The target is a DUF4258 domain-containing protein from Paenibacillaceae.

Target sequence: MEKTLFLKKVEEALDQQTLQMTEWASHAFWKAGFTTEHLRQLLLHPRKMTEDQEDGCEASYIIFGEKTKKAKVCISGGQVILVWLEYNKVPFIM

Starting nanobody, numbered sequentially along the chain: QVQLVESGGGLVQVGGSLRLSCVVSGSVRNLDFVGWYRQAPGKRREMVADIFGDGGTRYAGSVKGRFTISRDNAKKTSYLQMNNVKPEDTGVYYCRLLVDSFYWGQGTQVTVSS

Co-folded model of the target and the binder:
């Protein structure tokens, strides 16, 4: 799946509030103190994106944000899933 | 320049144990996000385990409960403890460091024999 189409599906899932999170993504999201707007900025305004394998997913990318923030997102069975979220432990300003 | 070197591979009997190491050298402050992958002959490379910056871990279903990923930042080393190995664990094992891009090691061969 091309990057442009992939990001369109991610945006649709965020807009419709249908983005799913794994246990690892949920834990990291809560621990990072991310708002939904912070997540939207990371996922939809990538510094770069790189295709990566994820078992059970038809498409998967690592999305690189500012600093060393990054996330893995996949599409499985038409569902957009945040697989994991990683940050460099720099405090967020809300 | 960042370099990753895996070691500890070799021949191991079914049901046995083996510990792999990934030593990272070069201009890297910490091993924040390390992954272990494997590739069997004729198969694509697959995820085995990840260790995140906060110490959380993720495992492939096929190795959960048998393998343990860990990290020692003082030694800039990640470990993969492989217990109760099975024939399907045979393959070349790679570590990956994820910072602002990917850095891969050269791999270490693990062969599980009856």
């Amino acid at each position: 799946m091309e990057k442009t189409l992939f990001l369109k599906k991610v945006e649709e899932a965020l807009d419709q509030q249908t983005l799913q999170m794994t246990e690892w993504a949920s834990h990291a999201f809560w621990k990072a103190g991310f708002t939904t707007e912070h997540l939207r900025q990371l996922l939809l305004h990538p510094r770069k994106m790189t295709e990566d394998q994820e078992d059970g997913c038809e498409a998967s990318y690592i999305i690189f944000g500012e600093k060393t923030k990054k996330a893995k997102v996949c599409i499985s069975g038409g569902q957009v899933i945040l697989v994991w979220l990683e940050y460099n432990k720099v405090p967020f300003i809300m | 320049q960042v370099q990753l070197v895996e070691s500890g591979g070799g021949l191991v009997q079914v049901g046995g144990s083996l510990r792999l190491s990934c030593v990272v050298s070069g201009s890297v402050r910490n091993l924040d996000f390390v992954g272990w992958y494997r590739q069997a002959p004729g198969k694509r490379r697959e995820m085995v385990a990840d260790i995140f910056g906060d110490g959380g871990t993720r495992y492939a279903g096929s190795v959960k409960g048998r393998f343990t990923i860990s990290r020692d930042n003082a030694k800039k080393t990640s470990y993969l403890q492989m217990n109760n190995v099975k024939p399907e664990d045979t393959g070349v094992y790679y570590c990956r460091l994820l910072v602002d891009s990917f850095y891969w090691g050269q791999g270490t061969q693990v062969t599980v024999s009856s």

All structures and binding effects described here are computed, not measured.

## Variant 1: N30S+D32N

In the binder's CDR1, N30 has no steady target contact and D32 only grazes target E86. With N30S+D32N, predicted affinity falls sharply. No reliable binding mode emerges, and the sparse original contacts do not explain why.

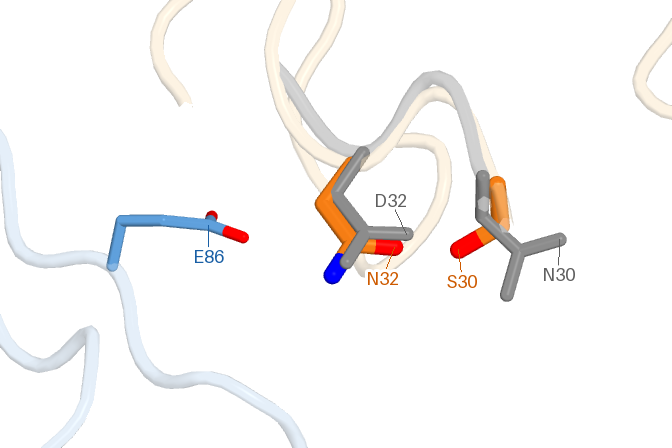
N30S+D32N overlaid on the baseline pose near target E86, with old side chains gray, new ones orange and target residues blue. Only one of the repeated predictions is pictured each time, with dashes for its possible hydrogen bonds; the text follows the consensus of the predictions, so the two can differ.

## Variant 2: F33W

F33W enlarges a CDR1 ring that rests against target W84 and E86. The variant is a far poorer predicted binder. It cannot be placed with confidence, perhaps because an indole is too large for the space the phenyl ring fills.

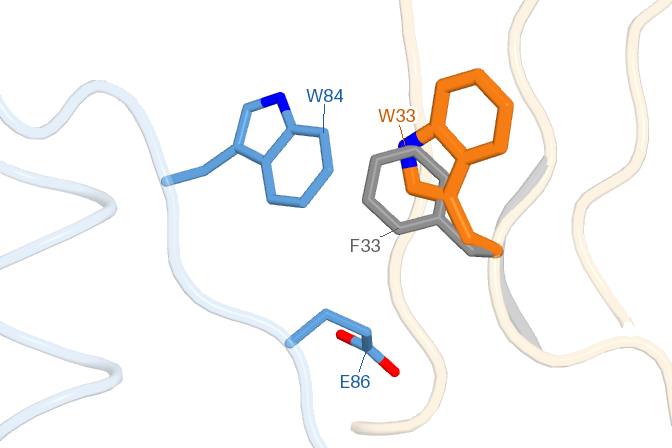
F33W overlaid on the baseline pose beside target W84 and E86.

## Variant 3: D32N+S101D

D32N removes a charge near target E86, while S101D adds one in CDR3, where serine brushes target K48 and F64. Predicted affinity rises, and this becomes the baseline.

Binder D101 forms a salt bridge with target K48, and N32 lightly touches target V90. Binder L98 loses its packing on target F64, and D100 its backbone hydrogen bond to target K48. The new charge pair plausibly outweighs those losses, though this variant cannot separate the two substitutions.

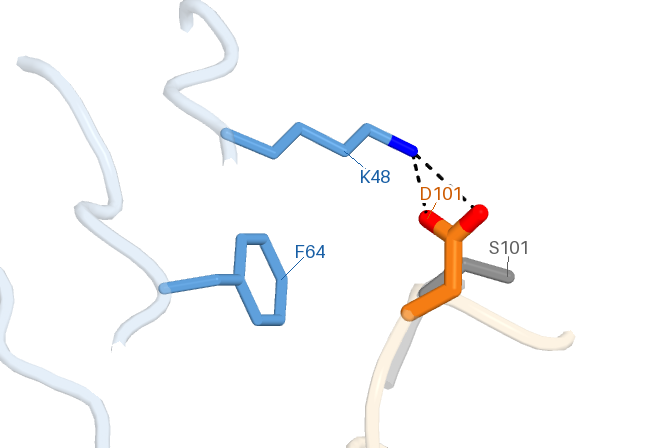
S101D with target K48 and F64.

## Variant 4: F52S+G53A

F52S+G53A alters CDR2, where F52 lies against target W24 and W84 and the G53 backbone hydrogen-bonds to target E86. By the model, binding becomes much less likely, with no dependable pose. Serine cannot replace a ring's contact with two tryptophans, but the added methyl at position 53 may also matter.

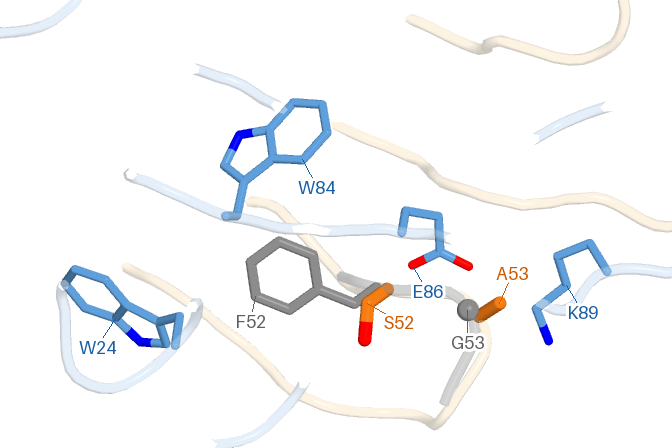
F52S+G53A overlaid on the baseline pose with target W24, W84, E86 and K89.

## Variant 5: D54Q+R96N

D54Q+R96N neutralizes two salt-bridging residues: D54 in CDR2 pairs with target K31, and R96 in CDR3 with target D52. Predicted affinity drops steeply. No convincing complex forms, suggesting that amides cannot stand in for at least one of these charges.

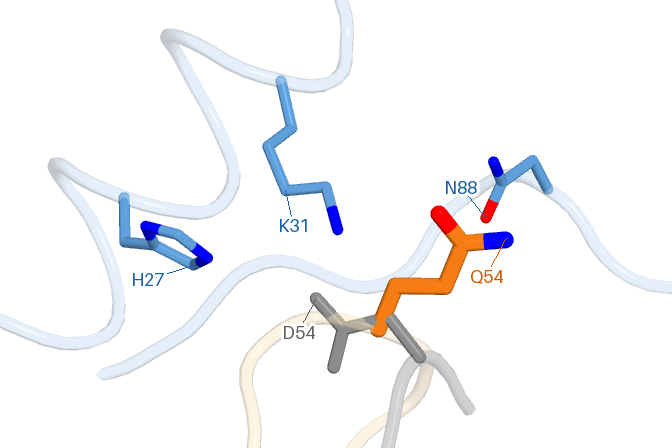
D54Q overlaid on the baseline pose with target H27, K31 and N88.

## Variant 6: D50F

D50F puts a large hydrophobic ring at a CDR2 position with no steady target contact. The result is a much poorer predicted binder without a settled pose. Lost contacts cannot account for this; the ring may crowd neighbouring interface residues.

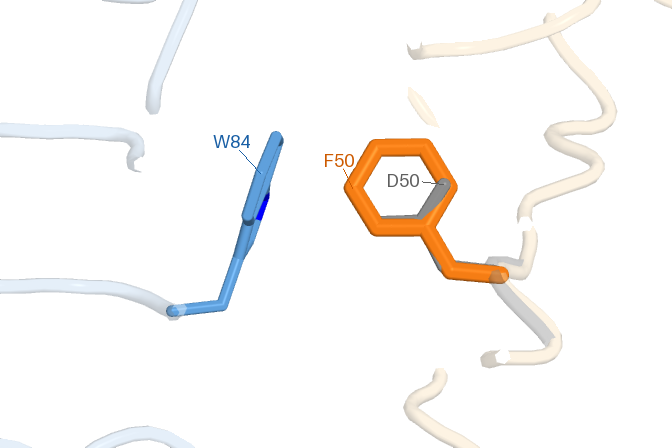
D50F overlaid on the baseline pose near target W84.

## Variant 7: V99S+D101R

In CDR3, V99 packs against target F92 and hydrogen-bonds through its backbone to target K70, while D101 pairs with target K48. V99S+D101R is far less likely to bind, by the model.

The nanobody docks differently, with S99 hydrogen-bonding to target W24 and R101 finding no steady partner. Reversing the charge beside a lysine and removing a hydrophobic contact could each undermine the original arrangement.

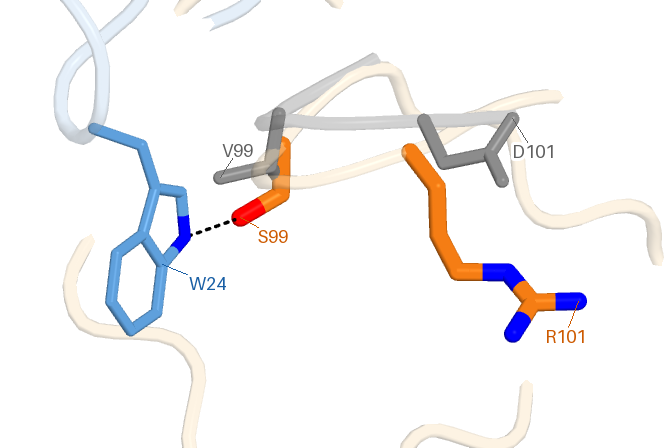
V99S+D101R near target W24, with the baseline binder overlaid on the new pose.

## Variant 8: G53E+Y103L

G53E+Y103L replaces the CDR2 glycine whose backbone bonds to target E86 and a CDR3 tyrosine with no steady target contact. Predicted affinity falls.

Binder E53 keeps the backbone bond, packs against target N88 and hydrogen-bonds to the backbone of target N88 and K89. Elsewhere, binder Y37 gains a hydrogen bond to target D52, and L98 regains target F64. Against these gains, E53 sits near the like charge of target E86, and the lost tyrosine may have supported CDR3. The pair alone cannot tell us which matters.

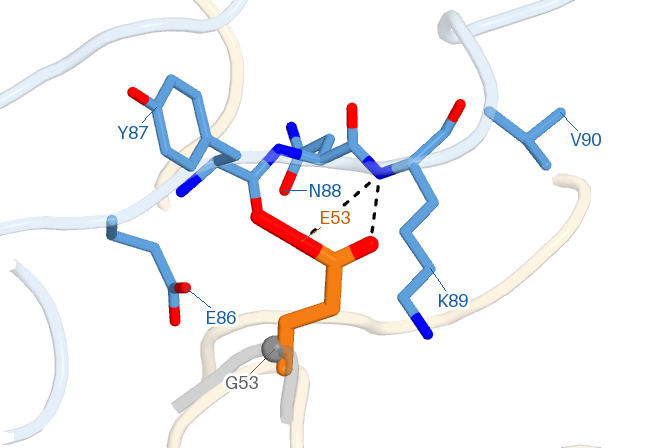
G53E with target E86, Y87, N88, K89 and V90.

## Variant 9: V28T

V28T swaps a methyl for a hydroxyl at a CDR1 position lacking any steady target contact. The model finds binding far less likely and gives no trustworthy pose. The contacts offer no explanation, though valine may help shape the loop from within.

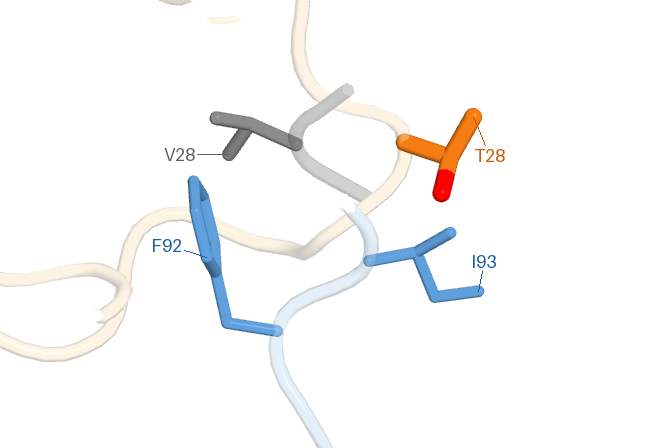
V28T overlaid on the baseline pose near target F92 and I93.

## Variant 10: R58N

R58N shortens a CDR2 arginine that lies against target W24 and forms a salt bridge with target E54, close to the like charge of target K72. Predicted affinity falls heavily, and the placement becomes uncertain. Asparagine probably lacks both the reach to cover the tryptophan and the charge to hold the glutamate.

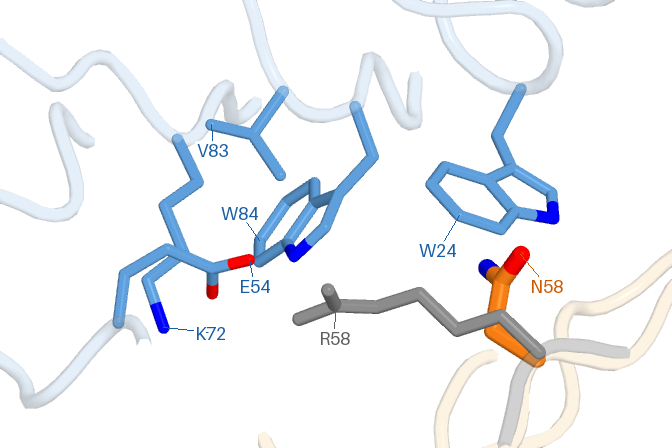
R58N overlaid on the baseline pose with target W24, E54 and K72.

## Variant 11: F52M

F52M puts a flexible hydrophobic chain in place of the CDR2 ring contacting target W24 and W84. This is a poorer predicted binder.

Methionine still reaches both tryptophans, and binder L98 picks up target I62, but the salt bridge from binder D54 to target K31 disappears. A rigid, flat ring may fit the tryptophans better and keep the rest of the loop aligned.

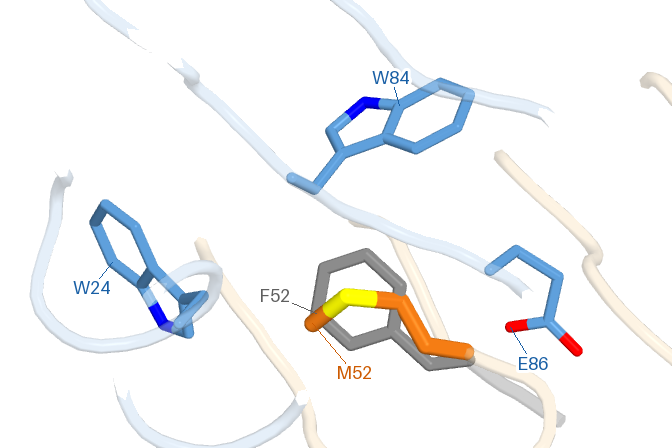
F52M with target W24, W84 and E86.

## Variant 12: N30S

N30S trims a CDR1 residue that now just brushes target V90. Predicted affinity is essentially unchanged, and the baseline stays.

Binder S30 makes no steady contact, so that light touch seems dispensable. This sequence differs from variant 1 only by S101D, yet fares far better, which supports a real contribution from D101 in the model.

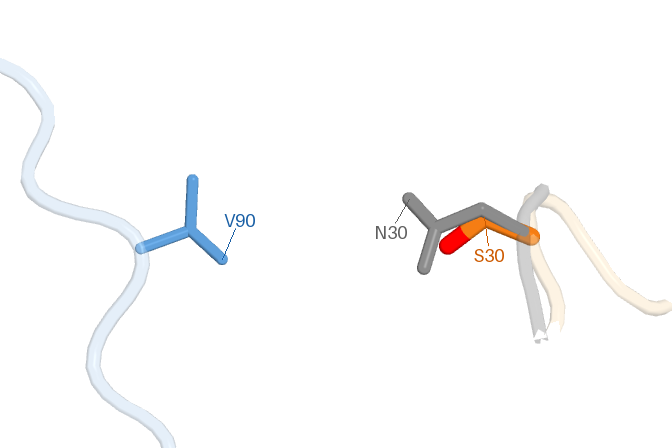
N30S near target V90.

## Variant 13: D54E+D101A

D54E+D101A lengthens the CDR2 acid paired with target K31 and removes the CDR3 acid paired with target K48. A far poorer predicted binder results, with no well-defined complex. Losing the D101 salt bridge is a plausible cause, although the longer side chain at position 54 could contribute.

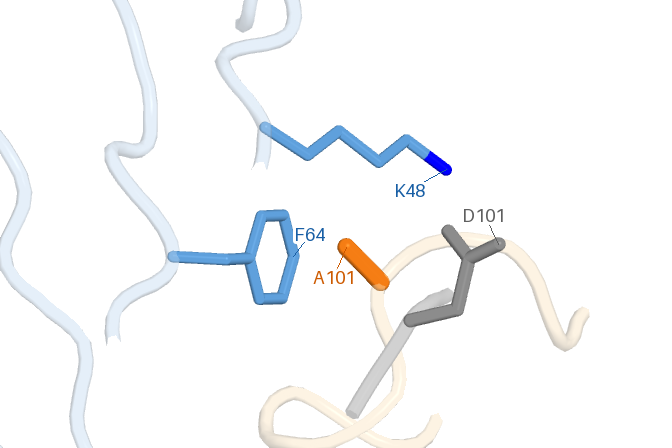
D101A overlaid on the baseline pose with target K48 and F64.

## Variant 14: R58P

R58P places proline where the CDR2 arginine meets target W24 and E54. Predicted affinity plunges, and no reliable pose remains. Proline may distort the backbone, but since asparagine fares similarly, losing the arginine's contacts is the simpler explanation.

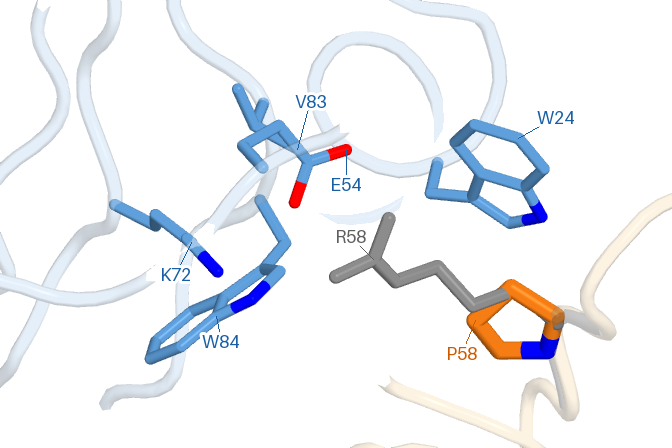
R58P overlaid on the baseline pose with target W24, E54 and K72.

## Variant 15: G53E

G53E alone adds a side chain to the CDR2 glycine that hydrogen-bonds to target E86. The variant is a better predicted binder and becomes the baseline.

The backbone bond is no longer seen, but binder E53 packs against target N88, and F52 extends its packing to target E86. Framework Y37 now both packs against and hydrogen-bonds to target D52. These gains apparently outweigh having binder E53 near the acidic target E86. Variant 8 differs only by Y103L, which points to that substitution as its liability.

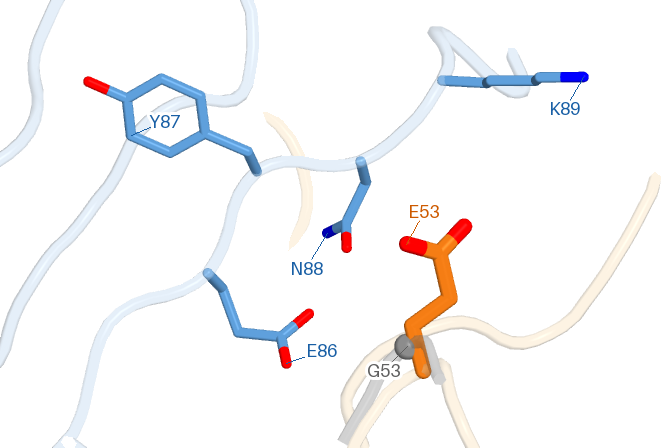
G53E with target E86, Y87, N88 and K89.

## Variant 16: S27L+R58N

S27 in CDR1 makes a backbone-to-backbone hydrogen bond with target I93, and R58 in CDR2 still engages target W24 and E54. With S27L+R58N, binding is much less likely by the model, and the pose is unresolved. R58N was damaging alone and may suffice here, so we learn little about S27L.

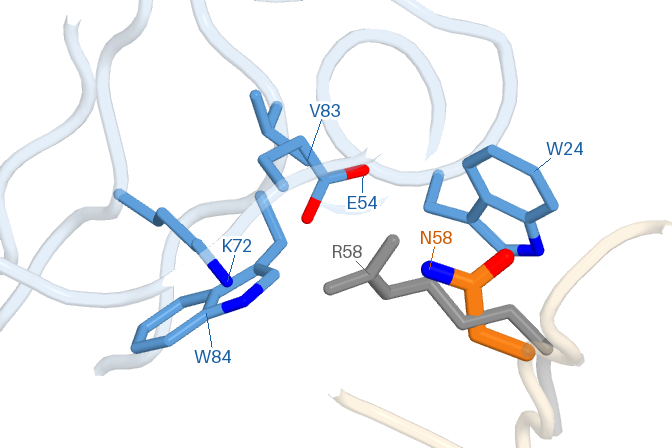
R58N overlaid on the baseline pose with target W24, E54 and K72.

## Variant 17: F52P+D100H

F52P+D100H replaces the CDR2 ring lying on target W24, W84 and E86, and a CDR3 aspartate that touches target F92 and makes a backbone hydrogen bond to target R47. Predicted affinity falls a long way, leaving no credible placement. Loss of the ring fits the other results at position 52, but the histidine's share is unknown.

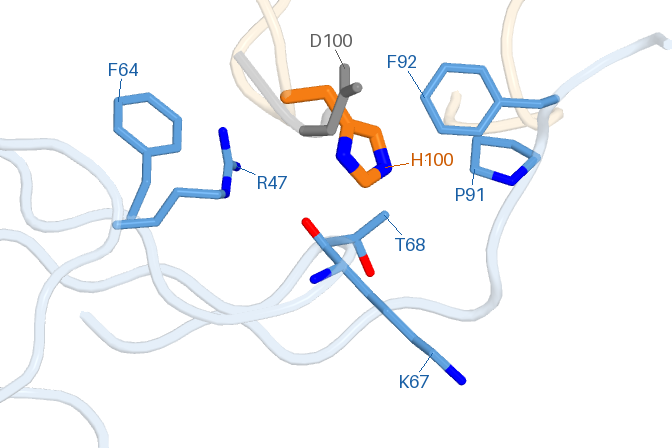
D100H overlaid on the baseline pose with target R47, F64, P91 and F92.

## What the predictions favor

The best design carries D32N+G53E+S101D. It is a far better predicted binder than the start, with a confidently modelled interface.

Final sequence: QVQLVESGGGLVQVGGSLRLSCVVSGSVRNLNFVGWYRQAPGKRREMVADIFEDGGTRYAGSVKGRFTISRDNAKKTSYLQMNNVKPEDTGVYYCRLLVDDFYWGQGTQVTVSS

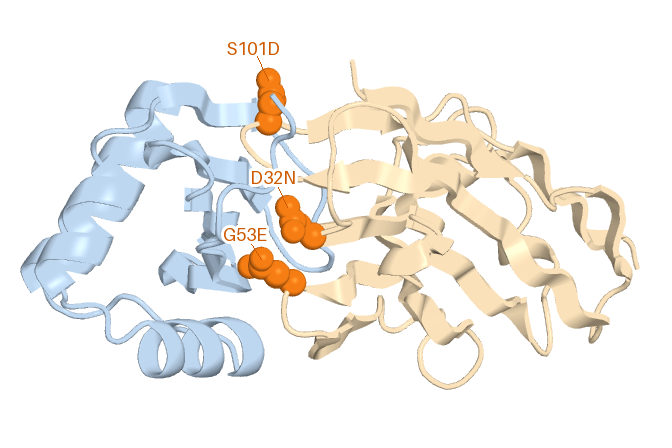
The final complex, with the target pale blue, the binder pale orange and the side chains of D32N+G53E+S101D as orange spheres.

The predictions favor an aromatic and hydrophobic core on the target's tryptophans: binder F33 and L98 on W84, and F52 on both W24 and W84. Phenylalanine is preferred over tryptophan at 33 and over methionine at 52. Binder V99 extends the packing to target P91 and F92, and F102 to target T50 and F64, while the CDR1 backbone pairs with target P91 and I93.

Around this core they favor complementary charges: binder R58 with target E54, D101 with target K48, D54 with target K31, and R96 with target D52. The evidence is clearest for R58 and D101, since the other two change only alongside a second substitution. At binder position 53, glutamate packed against target N88 is preferred to glycine despite the nearby acid.

They argue against removing these salt bridges, shortening R58 or giving up the ring at 52. Nor is a residue free to change simply because it makes no steady target contact: V28T, D50F and Y103L all lower predicted affinity, possibly by disturbing how the binding loops are held.